# Swapping side chains on a minibinder for RsmG

The target was ribosomal RNA small subunit methyltransferase G (RsmG) from Actinomycetota, an enzyme that methylates 16S ribosomal RNA. Its site was a patch of loops and neighboring helices, with hydrophobic side chains set among several arginines.

Target sequence: MKPTDPDTSNSPSAPDVARRVFSQSLPTAEAYAELLATDGIVRGLIGPREVPRLWDRHLLNCAVVTDAVDQGASVCDIGSGAGLPGLVMAIRRPDLMVTLVEPLLRRTTFLEEAVGILALKNVRVRRGRAEDLHGVATFDVVTSRAVAPMDRLSRWSLPLVRSGGSFLAMKGSSAETEVADAAKVIGKEKGQVQGVIELGTGLLETPVRVVRIVKR

The starting design was a 94-residue minibinder: MSDSEYYATDEELEEMFEQVSKAAENGSLGDFDNFQPIAMFLEAVAYRYPDNEAIESVAERLKSFFTGGGLTEKEAKILVETFYELVKLIAEEQ

Co-folded model of the target and the binder:
Amino acid sequence: MKPTDPDTSNSPSAPDVARRVFSQSLPTAEAYAELLATDGIVRGLIGPREVPRLWDRHLLNCAVVTDAVDQGASVCDIGSGAGLPGLVMAIRRPDLMVTLVEPLLRRTTFLEEAVGILALKNVRVRRGRAEDLHGVATFDVVTSRAVAPMDRLSRWSLPLVRSGGSFLAMKGSSAETEVADAAKVIGKEKGQVQGVIELGTGLLETPVRVVRIVKR
Amino acid sequence: MSDSEYYATDEELEEMFEQVSKAAENGSLGDFDNFQPIAMFLEAVAYRYPDNEAIESVAERLKSFFTGGGLTEKEAKILVETFYELVKLIAEEQ
């Protein structure tokens, strides 16, 4: 049975735009969508009501984050959860080296199985806290869609950003307020806010808002 | 320091819960996409108890349930309050 056959699939068919976004990686993205719609539901990593929105709310939104990421970058995804955005970034950009950081065992178990099933060569899963890597590793880009206030995300993430690298935080309508509230923490961690960028304009129905912070 | 900056402290969890409760009472919780303050609180609880599978499992199920919509703010507050009371009982037994 082919994993991308829409007649036997538990996940919605990929929209036409997904072919442009994922190109040669589309079959892998379709397989990941199917994992989310099956094992992801069973393990409580995604709600059943999110299944119709897998492409436009999760896969496409996460994929466009790579438009802010240089060729060959090392990327760390803090609080990766079901692998969003980090697994999607790794699928869309095989040139990236992506590390998924997640402290919860049930989440990292799913992530390791997904990496194996999807045959991804550019992904490492690290069970642990962001703090466990502070002073141990740095990355060209640190990213997160984790559901946490910006001051906490910044405290966790900025120490992992190499000097001159970027922290890319996916945020919604509250991005500017959260950045303002986190200004002291961002400054203490040597971050310089570049602004809130929009990605996927003209491609996605709703562009993705990303807070960009450069590490001095 | 003895505690990880990654974990929420018990005081921080109480503050986040109070903020959720106040927003629900004021009718402003719906101003956030998919009840984001509740999701932030639930994630903080799961991270506070990273080795407790029961707490993690319930937090994940509630987060998934709330992102689906369809609850009033009063219903959402009652569910989150009940969950937090259960977390405290579970944590006392350990």
């Amino acid at each position: 049975m082919k994993p991308t056959d829409p007649d036997t699939s538990n996940s919605p068919s990929a929209p036409d735009v997904a072919r442009r976004v994922f190109s040669q990686s589309l079959p892998t993205a379709e397989a990941y969508a199917e994992l989310l719609a099956t094992d992801g539901i069973v393990r409580g990593l995604i709600g059943p009501r999110e299944v119709p929105r897998l492409w436009d709310r999760h896969l496409l939104n996460c994929a466009v984050v790579t438009d802010a990421v240089d060729q060959g970058a090392s990327v760390c995804d803090i609080g990766s959860g079901a692998g969003l955005p980090g697994l999607v970034m790794a699928i869309r950009r095989p040139d990236l080296m992506v590390t998924l950081v997640e402290p919860l065992l049930r989440r990292t178990t799913f992530l390791e199985e997904a990496v194996g099933i999807l045959a991804l060569k550019n992904v490492r899963v690290r069970r642990g806290r962001a703090e466990d890597l502070h002073g141990v590793a740095t990355f060209d880009v640190v990213t997160s869609r984790a559901v946490a206030p910006m001051d906490r995300l910044s405290r966790w993430s900025l120490p992992l950003v190499r000097s001159g690298g970027s922290f890319l935080a996916m945020k919604g309508s509250s991005a500017e307020t959260e950045v303002a509230d986190a200004a002291k923490v961002i400054g203490k961690e040597k971050g310089q806010v570049q602004g809130v960028i929009e990605l996927g304009t003209g491609l996605l129905e709703t562009p993705v808002r990303v807070v960009r912070i450069v590490k001095r | 320091m003895s505690d990880s900056e990654y974990y929420a402290t018990d005081e921080e969890l109480e503050e986040m819960f109070e903020q959720v409760s106040k927003a629900a009472e004021n009718g402003s919780l719906g101003d956030f996409d998919n009840f984001q303050p509740i999701a932030m609180f639930l994630e903080a609880v799961a991270y506070r108890y990273p080795d407790n599978e029961a707490i993690e499992s319930v937090a994940e199920r509630l987060k998934s349930f709330f992102t689906g919509g369809g609850l009033t703010e009063k219903e959402a507050k009652i569910l989150v309050e009940t969950f937090y009371e259960l977390v405290k009982l579970i944590a006392e037994e350990q």

Each candidate was built on the best design so far, called the parent, and compared with it. All structures and effects on binding were computed, and none was tested experimentally.

## Y47->L

Y47->L in the binder likely made it far poorer than the parent. The tyrosine, in helix 2, had rested against the target's P103 and L104. With leucine, the complex could not be modeled reliably, suggesting that a smaller hydrophobic group was no substitute.

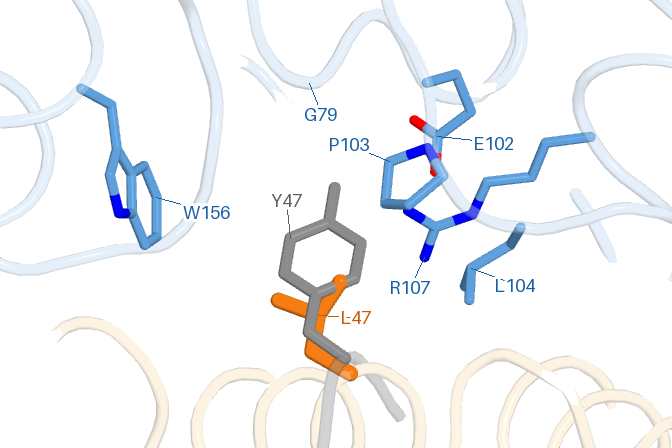
Y47->L near the target's P103, L104 and R107, with the old side chain gray, the new one orange and target residues blue. These views use one predicted model apiece and draw its polar contacts as dashes; the text follows the consensus of the predictions, so the two can differ.

## D51->K

Due to D51->K, the predicted interaction was severely undermined. This loop aspartate had formed a salt bridge with the target's R127, and the candidate had no dependable pose. Reversing the charge probably turned attraction into repulsion.

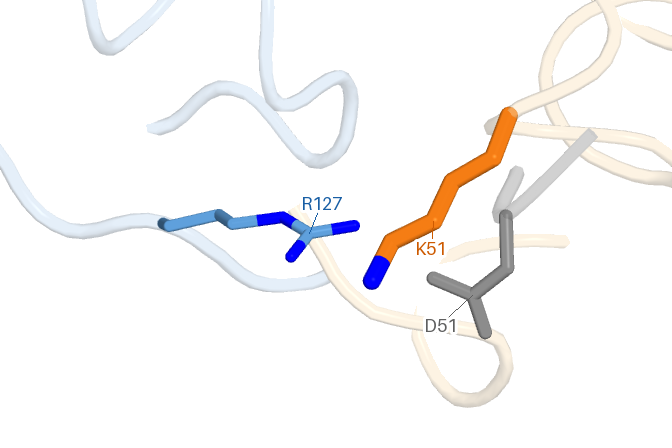
D51->K laid onto the parent's pose, beside the target's R127.

## P50->A

With P50->A, the binder was predicted to hold the target more firmly. The loop proline had only grazed the target's L104 and R127, and alanine merely brushed L104.

The gains lay elsewhere: the binder's Y7 made a backbone hydrogen bond with the target's R152, while its S57 and E60 settled against R106. Removing proline's backbone constraint may have let the binder seat differently. The swap was carried forward.

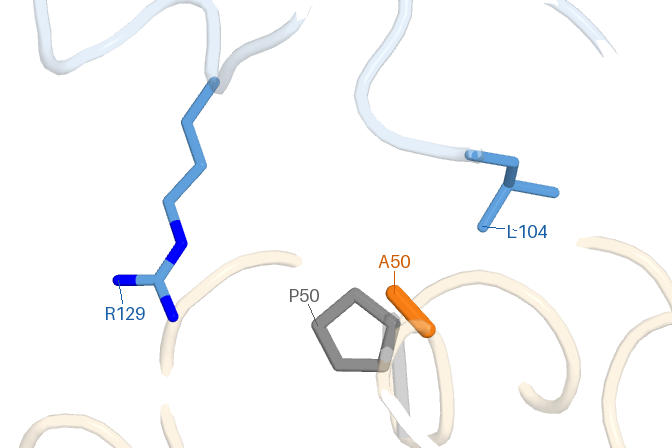
P50->A with the target's L104 and R129.

## Y6->F

Y6->F was expected to come out behind the parent. In the binder's N-terminal loop, tyrosine had scarcely reached the target's R129, whereas phenylalanine lay against E131, H134, R155 and W156. The binder's S64 also gained a hydrogen bond to the target's G44 backbone.

However, the binder's Y7 lost its packing on P103 and its hydrogen bond to the A130 backbone, and its Y47 lost a hydrogen bond to E102. Those losses may have outweighed the gains.

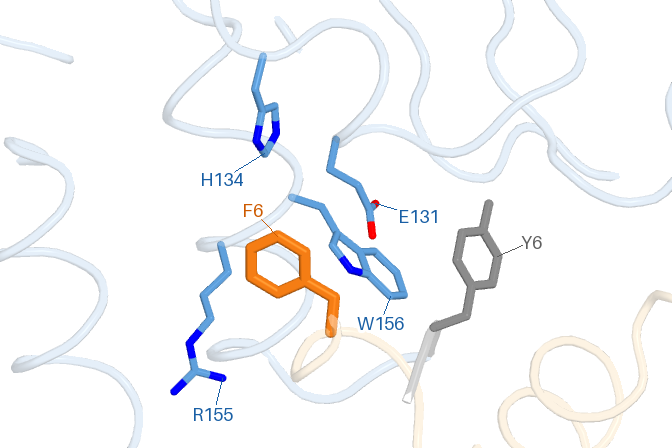
Y6->F by the target's E131, H134, R155 and W156, with the parent laid onto the new pose.

## Y47->F

Against the parent, Y47->F was predicted to leave a much poorer binder. In this parent, the tyrosine both packed on the target's P103 and L104 and hydrogen-bonded to E102 and R107. Phenylalanine kept the ring and lacked only the hydroxyl, yet gave no reliable pose. That pointed to the hydroxyl as an important part of this anchor.

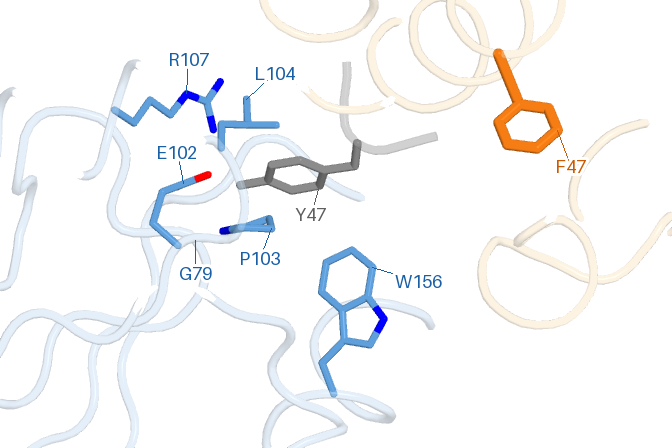
Y47->F laid onto the parent's pose, near the target's E102, P103, L104 and R107.

## S64->F

In terms of predicted binding, S64->F made the binder superior to the parent. The small serine in helix 3 had made only glancing contact with the target's G44, I46 and G47. Phenylalanine spread across L45, I46 and G47.

Hydrophobic side chains beside a glycine's exposed backbone offer a natural bed for a flat ring, which plausibly explained the gain. Although the binder's E60 stopped packing on the target's R106, this candidate became the parent.

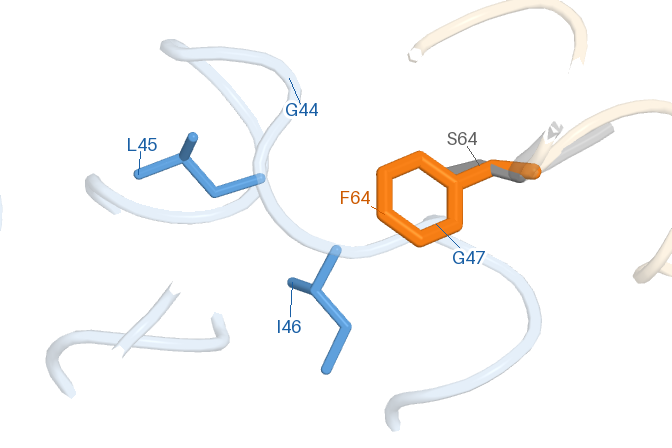
S64->F beside the target's loop from G44 to G47.

## Y7->F

Y7->F likely left the binder on par with the parent. The loop tyrosine had packed on the target's P103 and R129, and phenylalanine kept only R129. Meanwhile, the binder's Y6 picked up the target's W156 and its E56 picked up L104, perhaps balancing the loss. The parent stayed.

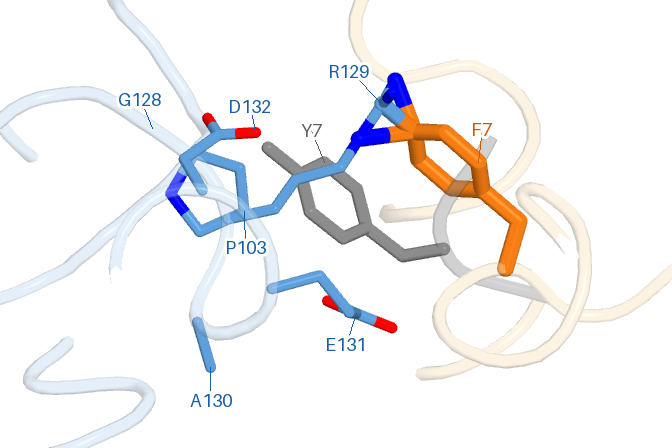
Y7->F near the target's P103 and R129.

## Y6->F on the newer parent

With Y6->F now made alongside A50 and F64, the predicted interaction was essentially undisturbed. Either ring only skimmed the target's R129, and the binder's Q36 lost a hydrogen bond to S174. The earlier shift toward W156 did not recur, so the swap's effect seemed to depend on the surrounding design. It was not kept.

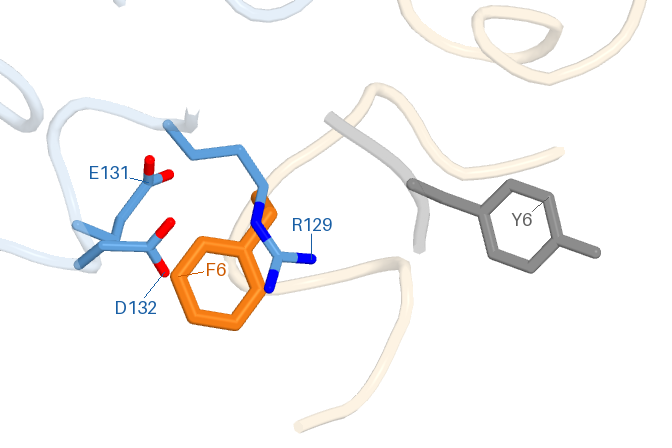
Y6->F near the target's R129 and E131, with the parent laid onto the new pose.

## Y7->F + F17->L

With Y7->F + F17->L, the modeled binder gripped the target more firmly. F7 retained the tyrosine's packing on the target's P103 and R129, and the binder's Y6 gained packing on A130 and W156. Position 17, in helix 1, had no lasting contact with the target before or after.

Since Y7->F alone had been neutral, the leucine may have helped indirectly, by adjusting the binder's own packing. It was never tried alone, so the credit stayed with the pair, and both were carried forward.

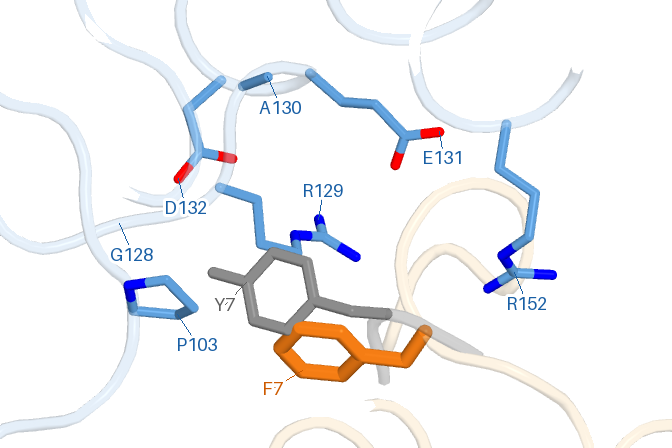
Y7->F, one swap of the pair, near the target's P103, R129 and A130.

## R61->Q

R61->Q was expected to finish behind the parent. From helix 3, the arginine had hydrogen-bonded to the target's V42 backbone and leaned on G44. The shorter glutamine only grazed G44, apparently lacking the reach.

The binder's Y6 also lost the target's A130 and W156, and its F7 lost P103. New contacts from F7 to W156 and from the binder's Y47 to E102 did not seem to compensate.

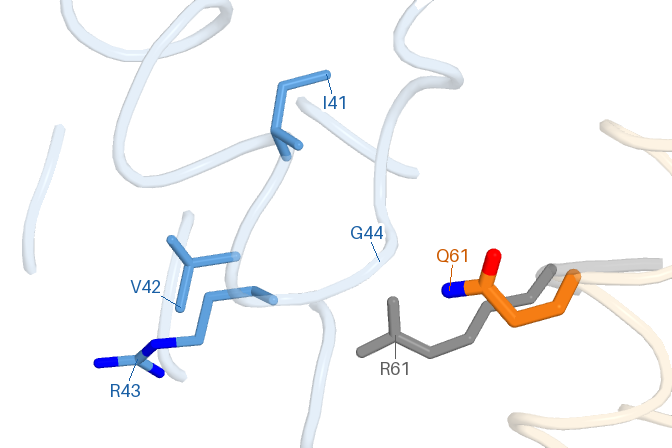
R61->Q beside the target's V42 and G44.

## E5->K + E60->Q

Against the parent, E5->K + E60->Q was predicted to give a far poorer binder. The loop residue E5 had sat near the like-charged E131 of the target, but lysine hardly touched that residue. In helix 3, E60 had formed salt bridges with the target's R106 and R107, whereas neutral glutamine rested on G44.

Hydrogen bonds from the binder's D33 and Q36 to the target's S173 and E178 also disappeared. Losing the salt bridges was a plausible cause, though this candidate could not separate the swaps.

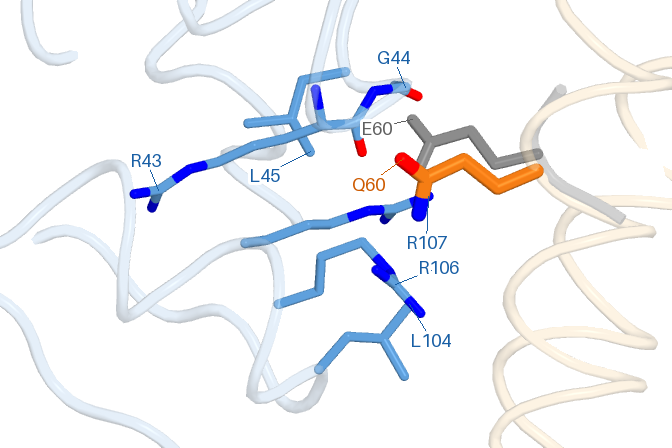
E60->Q, one swap of the pair, near the target's G44, R106 and R107.

## M40->K

For binding the target, M40->K presumably made the binder greatly inferior to the parent. The methionine in helix 2 had covered the target's V147, A148 and P149. Lysine found no stable contact, probably because this nonpolar patch offered nothing to offset burying a charge.

The pose shifted. The binder's D33 traded its hydrogen bond with the target's S173 for a salt bridge with R49, while its Y6 lost A130 and its Q36 lost E178.

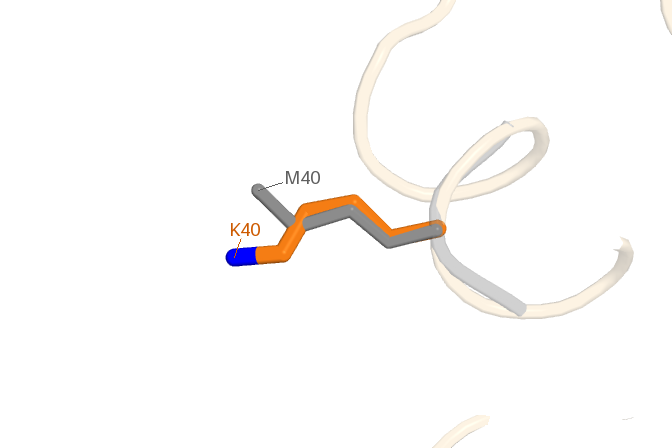
M40->K with the parent laid onto the new pose, where no target residue was close enough to draw.

## Y47->R

Y47->R likely produced a much poorer binder than the parent. The tyrosine's packing on the target's P103 and L104 vanished, and its hydrogen bond to R107 gave way to a close approach of positive charges. The binder's E43 also came off the target's V147. Like leucine and phenylalanine, arginine apparently could not supply tyrosine's combination of ring and hydroxyl.

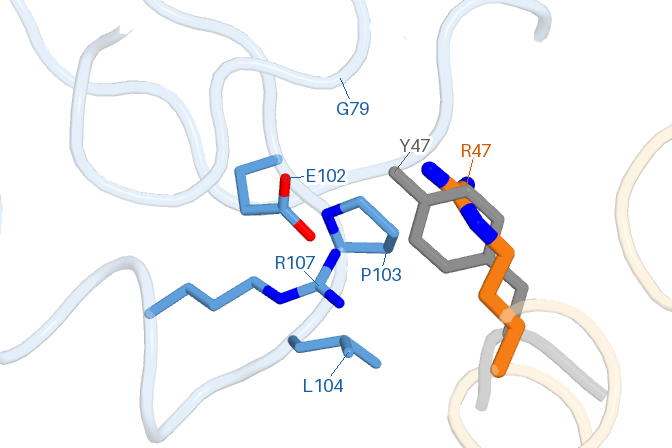
Y47->R near the target's P103, L104 and R107.

## D3->E

After D3->E, the computed interaction was about the same. Near the binder's N terminus, aspartate had only brushed the target's R129, and glutamate made no persistent contact. There was probably little to lose at this edge, and the parent stayed.

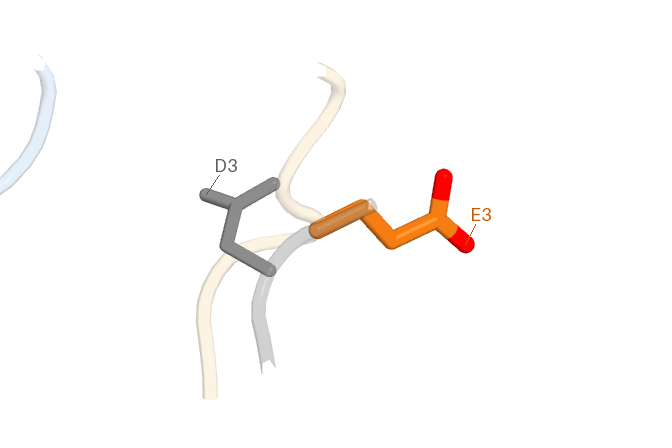
D3->E with the parent laid onto the new pose and no target residue near enough to draw.

## S57->A

With S57->A, the binder was predicted to hold the target just as firmly. Both small side chains packed from helix 3 against the target's R106, suggesting that the serine hydroxyl added little. The swap was not kept.

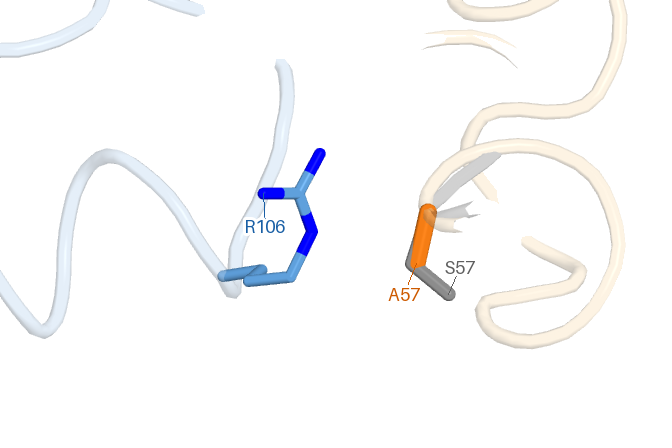
S57->A beside the target's R106.

## E60->Y

E60->Y was expected to fall far behind the parent. Tyrosine packed on the target's L45 and R107 but gave up glutamate's salt bridges with R106 and R107. New salt bridges from the binder's D3 and E56 to the target's R129 and R107 did not rescue it, and its Y6, F7 and Q36 all lost contacts. Together with the glutamine candidate, this suggested that position 60 needed its negative charge.

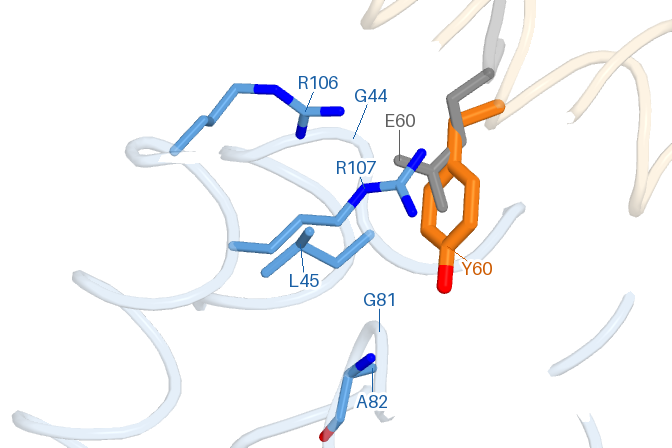
E60->Y near the target's L45, R106 and R107.

## The resulting design

The best design carried Y7->F + F17->L + P50->A + S64->F. It was predicted to bind far better than the start, with a confidently modeled interface.

Final sequence: MSDSEYFATDEELEEMLEQVSKAAENGSLGDFDNFQPIAMFLEAVAYRYADNEAIESVAERLKFFFTGGGLTEKEAKILVETFYELVKLIAEEQ

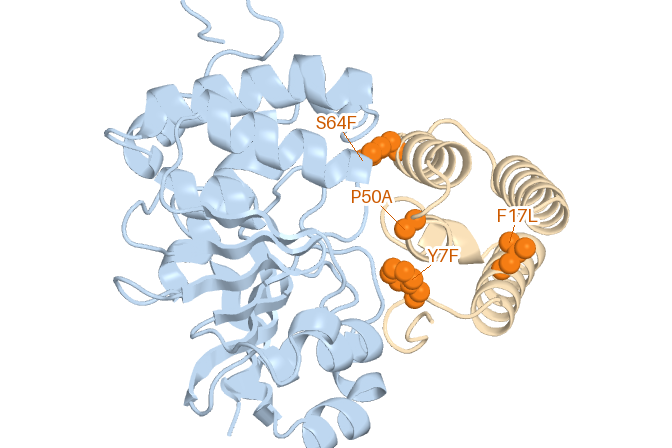
The final complex, with the target pale blue, the binder pale orange and side chains that differ from the start as orange spheres.

## What this target wanted

The predictions favored three packing anchors on the binder: tyrosine at 47, against the target's P103 and L104 with a hydrogen bond to R107; hydrophobic methionine at 40, over V147 to P149; and phenylalanine at 64, across L45 to G47.

Around these, they favored acidic side chains facing the target's arginines, notably glutamate at 60 for R106 and R107 and aspartate at 51, which had paired with R127 at the start. Arginine at 61 suited the reach to the target's V42 backbone. Aromatic rings at binder positions 6 and 7 covered the target's P103, R129 and W156. Alanine at 50 and the F7 and L17 pair seemed to help indirectly, while positions 3 and 57 tolerated conservative swaps.

The models argued against replacing the binder's Y47, even with phenylalanine, putting positive charge at 40, 47 or 51, shortening R61 to glutamine, or trading the charge at 60 for extra packing.